# A nanobody against a Bacteroidia cupin domain

The starting design is a nanobody that sits against the strands of a Cupin 2 conserved barrel domain-containing protein from Bacteroidia. All structures here are computed, and every reported gain or loss is an estimate, not a measurement.

Target sequence: MKGELNSKILVNRPDKQVVLTIIHKDTEIDSFQSDDSVTLFVVGGKLKLHTRKESIILKEGQLLKLHKKVNYSFTTWKETVFLLTIVNR

Starting nanobody: QVQLQESGGGLVQAGGSLRLSCAASGRNFSDYDMGWFRQAPGKEREFVAAITGIIGAIKYVDSVKGRFTISRDNSKNTVYLEMNSLKPEDTAVYYCGANTIDYVHFTEPEGYDYWGQGTQVTVSS

Co-folded model of the target and the binder:
Amino acid sequence: MKGELNSKILVNRPDKQVVLTIIHKDTEIDSFQSDDSVTLFVVGGKLKLHTRKESIILKEGQLLKLHKKVNYSFTTWKETVFLLTIVNR
Amino acid sequence: QVQLQESGGGLVQAGGSLRLSCAASGRNFSDYDMGWFRQAPGKEREFVAAITGIIGAIKYVDSVKGRFTISRDNSKNTVYLEMNSLKPEDTAVYYCGANTIDYVHFTEPEGYDYWGQGTQVTVSS
């Protein structure tokens, strides 16, 4: 398995990308931000997302729409796999 | 075949700021994971910051969080390290690394297959 974070583009269309991401156990990613509409779906594991104002824990099978232009930090406790669906309409 | 060239180092007083640049040659820069590492005399090269290519995820070593900012400009094939509130313990040669292969640990030096020559940062008290 590739390092602390690995990503692969599964779908690449002009208005839509689907990106698979794997984050190793016990990892903190300090910043993720997008100008586009992003929906995050946890395929496996557990992912904590946090901003300056709030945090949420997503478990396997849960989905969250991320706010545009908001900076999110990610924290994992075990290997976590999620899909990002990125739409620029 | 990737060539990396760091610039922007120098001598600065504690509390000061510097901006390092790393210009990359080659194709597909937007896919590369890019990292900054530093090495003080007598110490091993240590991780400072990284930014991934595909999703732009960012990681810092704890000692620089809130003070350093990594960013990239894919139109200029350049990654930056903006260093604020510099301390004497930040003194080191700073290296830019590129991960151009499918899988490596992006916070570990062995995860990078290309390196620049380094730029000296010296922070005086």

Numbering runs sequentially along each chain and follows no antibody scheme. In CDR2, Ile54 rests on target Ser7 and Ile9, and Ile55 on target Leu5, Phe32 and Leu84. Binder Ile58, Lys59 and framework Tyr60 hydrogen-bond along the target strand from Glu28 to Ser31, while framework Lys65 forms salt bridges with target Glu28 and Asp30. CDR3 lies mainly over the target's N-terminus.

## Round 1: Thr31, Leu57, Ser103

Threonine in place of Asp31, leucine in place of Ala57 and serine in place of Tyr103 greatly enhance predicted affinity. In CDR2, Ala57 only grazes the target, whereas Leu57 packs against target Ile29, Phe32 and Leu84, plausibly filling a hydrophobic space too large for a methyl group. In CDR1, Thr31 meets target Ile9, where the aspartate has no lasting partner. Position 103 in CDR3 trades contact with target Lys2 for a hydrogen bond to the backbone of target Ser7.

The pose also shifts: binder Ile54 reaches target Gln17 and Ile55 reaches target Ile86, while binder Phe106 and Thr107 lose backbone hydrogen bonds to target Glu4. No single mutation can take the credit, and all three carry forward as the current lead.

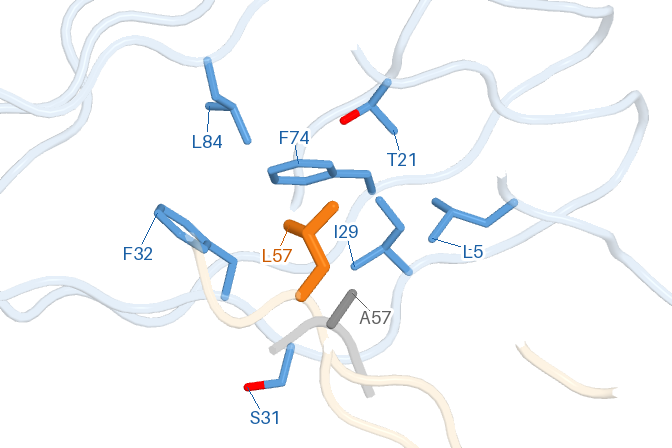
Leucine in place of Ala57 near target Ile29, Phe32 and Leu84, with the old side chain gray, the new one orange and target residues blue. Here and below, any dashes link polar atoms that lie close in one sampled model; a bond that most other predictions lack is treated as absent in the text.

## Round 2: Met55, Arg59, Tyr105

Methionine in place of Ile55, arginine in place of Lys59 and tyrosine in place of His105 are a large predicted loss for binding. In the current lead, Ile55 covers target Val19, Phe32, Leu84 and Ile86, Lys59 bonds to the backbone of target Glu28, and His105 bonds to target Glu4. The variant has no reliable pose, so the cause stays open.

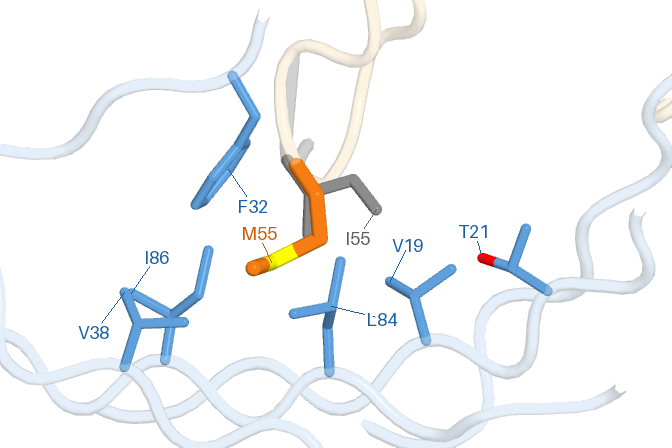
Methionine in place of Ile55, laid onto the earlier pose near target Val19, Phe32 and Leu84.

## Round 3: Pro55, Met103, Tyr105

By the model's reckoning, proline in place of Ile55, methionine in place of Ser103 and tyrosine in place of His105 make a far weaker binder than the current lead. Pro55 keeps target Phe32 and Leu84 but misses Val19 and Ile86. Met103 and Tyr105 lie against target Asn6 and Lys2–Gly3, respectively, giving up the hydrogen bonds to target Ser7 and Glu4. The new packing apparently does not compensate.

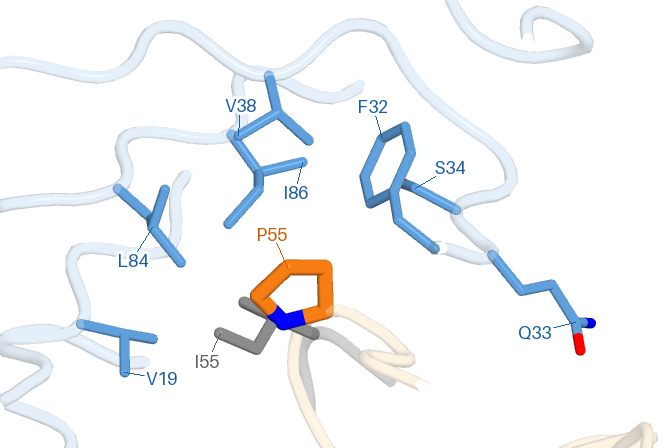
Proline in place of Ile55 near target Val19, Phe32 and Leu84.

## Round 4: Lys103, Glu104, Asn105

With lysine in place of Ser103, glutamate in place of Val104 and asparagine in place of His105, the variant is expected to bind worse than the current lead. Glu104 packs against target Asn6, which the valine only brushes, and Asn105 exchanges the bond to target Glu4 for a backbone bond to Asn6. Lys103 finds no stable partner, and losing the link to target Ser7 may contribute.

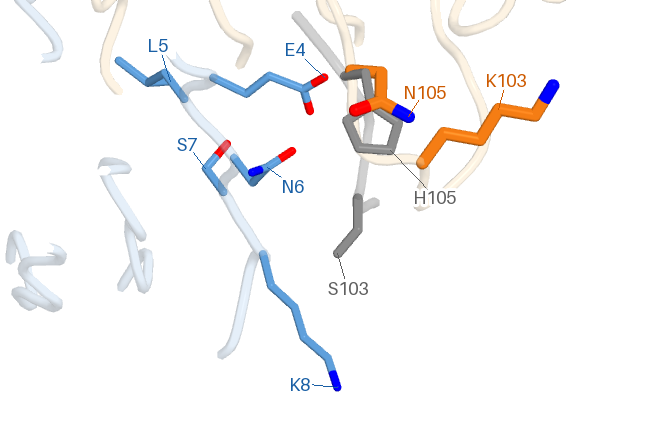
Asparagine in place of His105 and lysine in place of Ser103, beside target Glu4 through Lys8.

## Round 5: Leu54, Leu56, Ala104

Leucine in place of Ile54, leucine in place of Gly56 and alanine in place of Val104 sharply reduce predicted affinity, and no dependable pose emerges. In the current lead, Ile54 sits on target Ile9, Gln17 and Val19, while Gly56 and Val104 make only glancing contact. Replacing a loop glycine may strain CDR2, though that mutation is not tested alone.

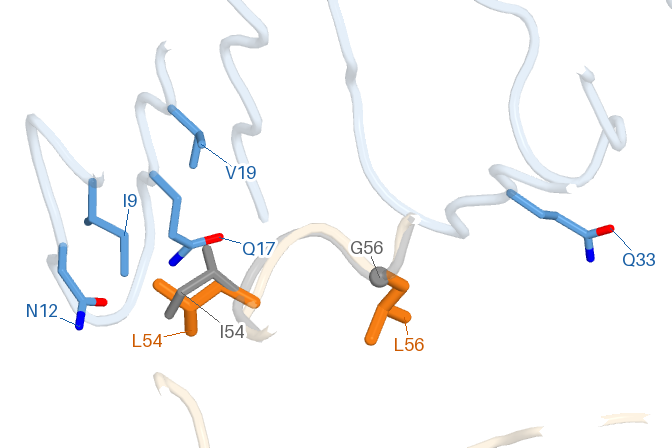
Leucine in place of both Ile54 and Gly56, near target Ile9, Gln17, Val19 and Gln33.

## Round 6: Gln31, Gln57, Asp103

Glutamine in place of Thr31, glutamine in place of Leu57 and aspartate in place of Ser103 are a heavy loss for modelled binding. The variant cannot be placed with confidence. All three positions contact the target in the current lead, and a polar amide seems ill suited to the hydrophobic surface beneath Leu57.

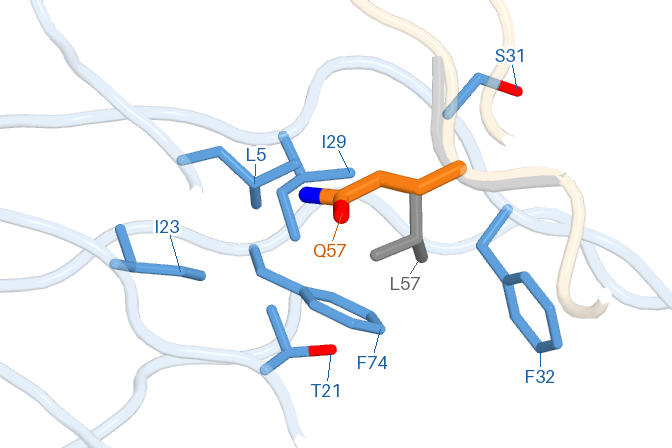
Glutamine in place of Leu57, laid onto the earlier pose near target Ile29, Phe32 and Phe74.

## Round 7: Gly103, Ala105, Tyr106

By the model's reckoning, glycine in place of Ser103, alanine in place of His105 and tyrosine in place of Phe106 give a weaker binder than the current lead. Gly103 still bonds to target Ser7, backbone to backbone, and Tyr106 stays on target Leu5. Ala105 loses the bond to target Glu4 but touches Gly3 and bonds to Asn6 through its backbone. Binder Lys59 even gains a salt bridge to Glu4, so the contacts do not readily explain the decline.

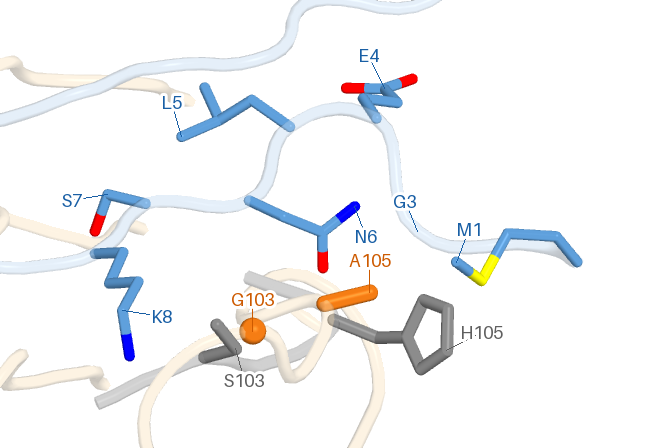
Alanine in place of His105 and glycine in place of Ser103, beside target Gly3 through Lys8.

## Round 8: Ile52, Thr54, Ile57

With isoleucine in place of Thr52, threonine in place of Ile54 and isoleucine in place of Leu57, the variant is predicted to bind far worse than the current lead. Its pose is unresolved. Thr52 only skims target Leu5, but the other two are main packing residues. Threonine offers less hydrophobic surface, and isoleucine branches closer to the backbone than leucine; either could spoil the fit.

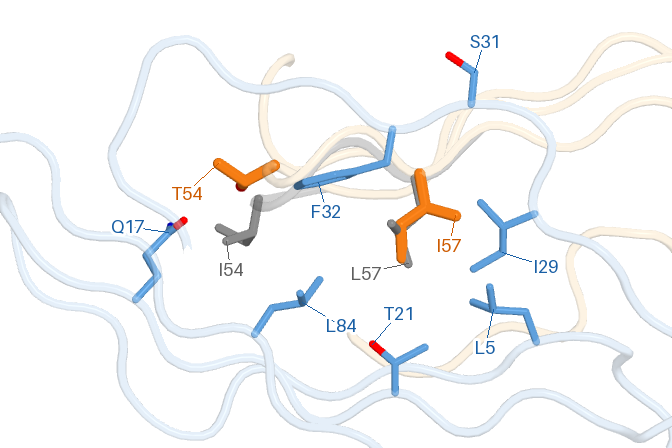
Isoleucine in place of Leu57 and threonine in place of Ile54, near target Gln17, Ile29, Phe32 and Leu84.

## Round 9: Ala103, Ile104, Tyr106

Alanine in place of Ser103, isoleucine in place of Val104 and tyrosine in place of Phe106 reduce predicted affinity. Ala103 holds target Ser7 through its backbone, and Ile104 stays as marginal as the valine. Tyr106 remains on target Leu5 and adds a hydrogen bond to Ser7, while binder Asp102 gains a salt bridge to target Lys8. Nothing in these contacts accounts for the loss.

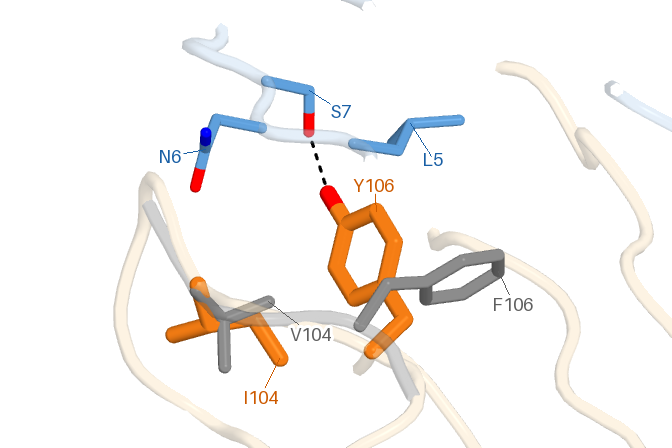
Tyrosine in place of Phe106 and isoleucine in place of Val104, beside target Leu5, Asn6 and Ser7.

## Round 10: Leu55, Ala57, Leu108

Leucine in place of Ile55, alanine in place of Leu57 and leucine in place of Glu108 are a major predicted loss for binding. The pose shifts, with Leu55 exchanging target Ile86 for Thr21. Leu108 removes a negative charge near target Glu4 but makes no steady contact. Ala57 gives up the packing on target Ile29, Phe32 and Leu84, which is the likeliest cost.

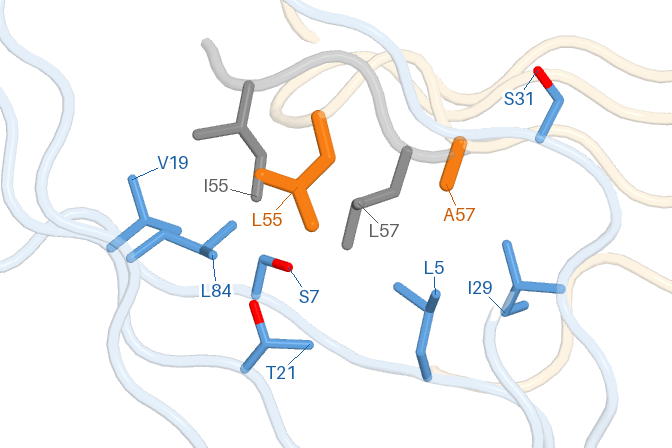
Leucine in place of Ile55 and alanine in place of Leu57, near target Val19, Thr21, Ile29 and Leu84.

## Round 11: Pro57, Val58, Tyr103

By the model's reckoning, proline in place of Leu57, valine in place of Ile58 and tyrosine in place of Ser103 make a much weaker binder than the current lead. No trustworthy pose results. Proline lacks leucine's reach and could distort the neighbouring backbone, where Ile58 pairs with target Asp30 and Ser31.

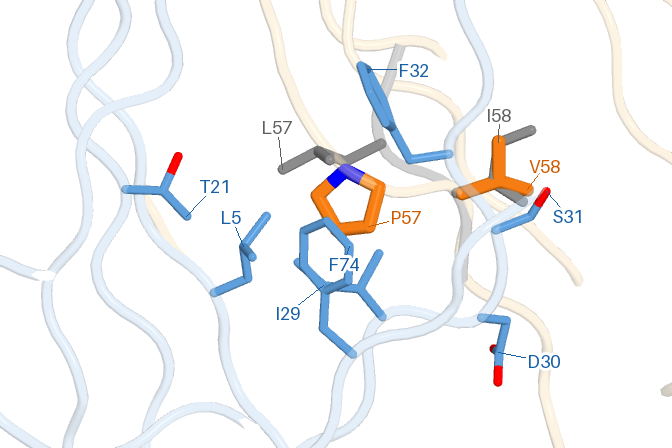
Proline in place of Leu57 and valine in place of Ile58, laid onto the earlier pose along target Ile29 through Phe32.

## Round 12: Thr55, Gly101, Lys108

With threonine in place of Ile55, glycine in place of Ile101 and lysine in place of Glu108, the variant is expected to bind better than the current lead. The smaller Thr55 keeps target Val19 and Leu84 but releases Phe32 and Ile86, while binder Leu57 now also reaches target Phe74. Lys108 only brushes target Met1 and Glu4, but it plausibly relieves the glutamate's repulsion with Glu4. Position 101 has no steady contact before or after. The contributions cannot be separated, and all three carry forward into the current lead.

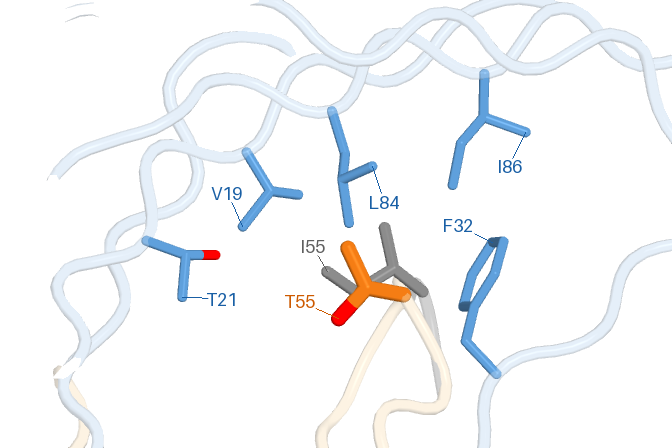
Threonine in place of Ile55 near target Val19, Phe32, Leu84 and Ile86.

## Round 13: Ala57, Ala99, Ile101

Alanine in place of Leu57, alanine in place of Asn99 and isoleucine in place of Gly101 greatly reduce predicted affinity. Ala57 falls short of target Phe74 and Leu84 and only grazes Ile29 and Phe32, and binder Thr31 leaves target Ile9. Positions 99 and 101 hold no target contact in either design, which points toward position 57, though an effect on CDR3 shape remains possible.

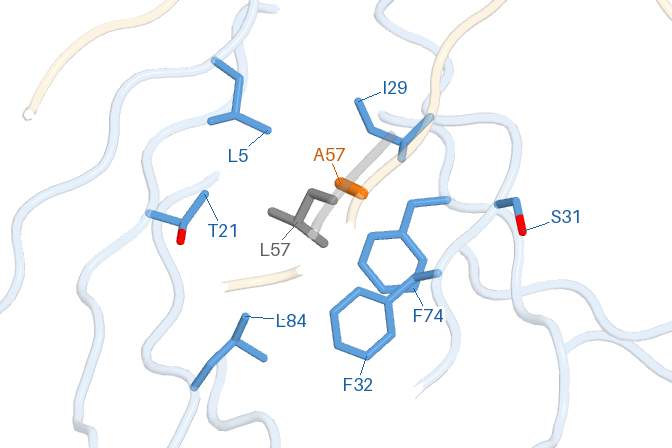
Alanine in place of Leu57 near target Ile29, Phe32, Phe74 and Leu84.

## Round 14: Ser55, Asp57, Lys103

Serine in place of Thr55, aspartate in place of Leu57 and lysine in place of Ser103 are a steep loss for computed binding, leaving the pose uncertain. Serine lacks threonine's methyl group, and aspartate would bring a charge to a hydrophobic patch. Lysine displaces a serine that, in the current lead, packs against target Asn6 and bonds to Ser7 through both backbone and side chain.

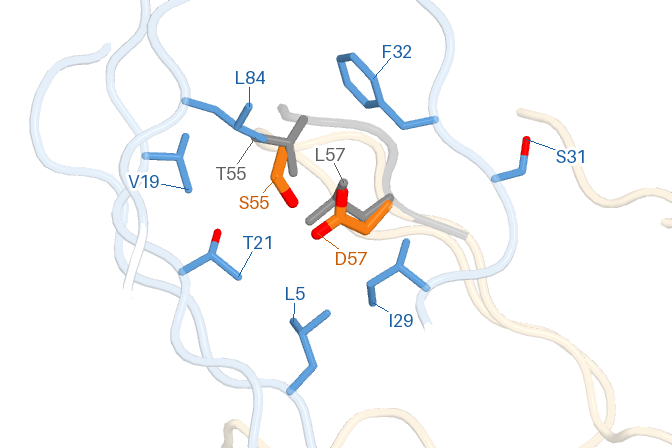
Aspartate in place of Leu57 and serine in place of Thr55, laid onto the earlier pose near target Val19, Phe32 and Leu84.

## Round 15: Gly31, Leu58, Leu106

By the model's reckoning, glycine in place of Thr31, leucine in place of Ile58 and leucine in place of Phe106 give a far weaker binder than the current lead. Leu58 preserves the pairing with target Asp30 and Ser31. However, Gly31 and Leu106 scarcely reach target Ile9 and Leu5, respectively, position 106 loses a backbone bond to target Glu4, and binder Leu57 leaves target Phe74. Thinner packing is a plausible cause.

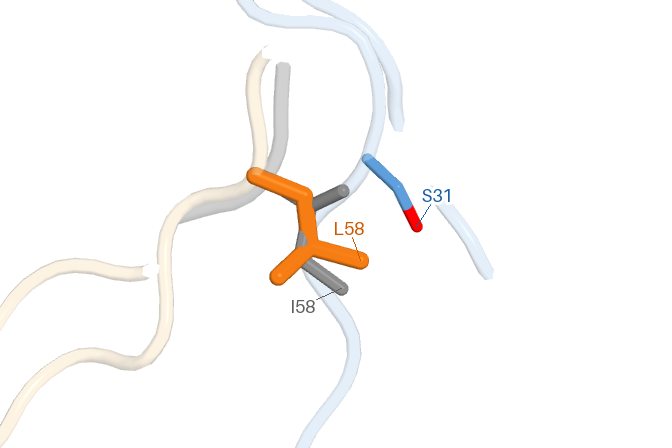
Leucine in place of Ile58 beside target Ser31.

## Round 16: Ala57, Asn103, Asn108

With alanine in place of Leu57, asparagine in place of Ser103 and asparagine in place of Lys108, the variant is predicted to bind much worse than the current lead. Ala57 again leaves the hydrophobic patch largely uncovered, Asn103 loses target Asn6 and Ser7, and binder Thr31 leaves target Ile9. Position 108 remains peripheral, so the other two mutations probably matter more.

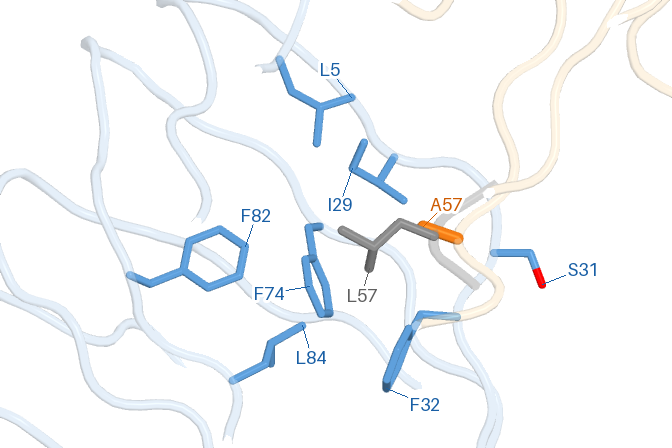
Alanine in place of Leu57 near target Ile29, Phe32, Phe74 and Leu84.

## What this target wants

The best design comes from round 12 and carries Thr31, Thr55, Leu57, Gly101, Ser103 and Lys108. It is predicted to bind far better than the start, with a confidently modelled interface.

Final nanobody: QVQLQESGGGLVQAGGSLRLSCAASGRNFSTYDMGWFRQAPGKEREFVAAITGITGLIKYVDSVKGRFTISRDNSKNTVYLEMNSLKPEDTAVYYCGANTGDSVHFTKPEGYDYWGQGTQVTVSS

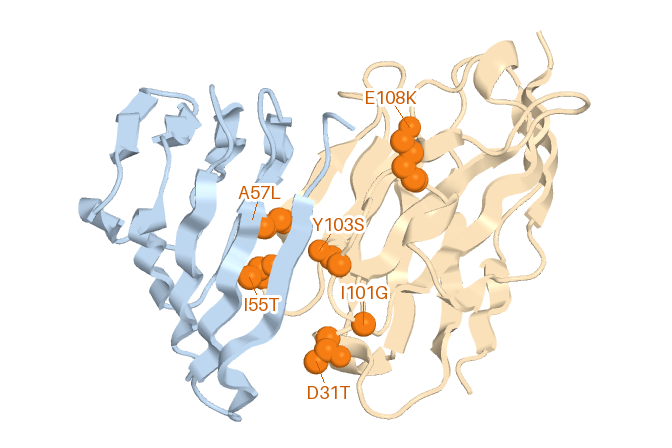
The final complex, with the target pale blue, the binder pale orange and side chains that differ from the start as orange spheres.

The predictions favor leucine at binder position 57, against target Ile29, Phe32, Phe74 and Leu84. Around it, Ile54 covers target Ile9, Gln17 and Val19, a compact threonine suffices at 55, and Thr31 adds contact with target Ile9. Binder Ile58, Lys59 and Tyr60 hydrogen-bond along the target's Glu28–Ser31 strand, and Lys65 matches its acidic side chains. In CDR3, the predictions favor a small hydroxyl side chain at 103 for target Ser7 and phenylalanine at 106 over target Leu5. His105 rests on target Met1, and lysine at 108 may suit the nearby target Glu4 better than glutamate does.

They disfavor shortened, polar, charged or differently branched side chains at 57, replacing Ser103, and trimming the side chains at 31 and 106. Extra polar contacts do not guarantee a predicted gain. Since every round combines mutations, these preferences remain inferences.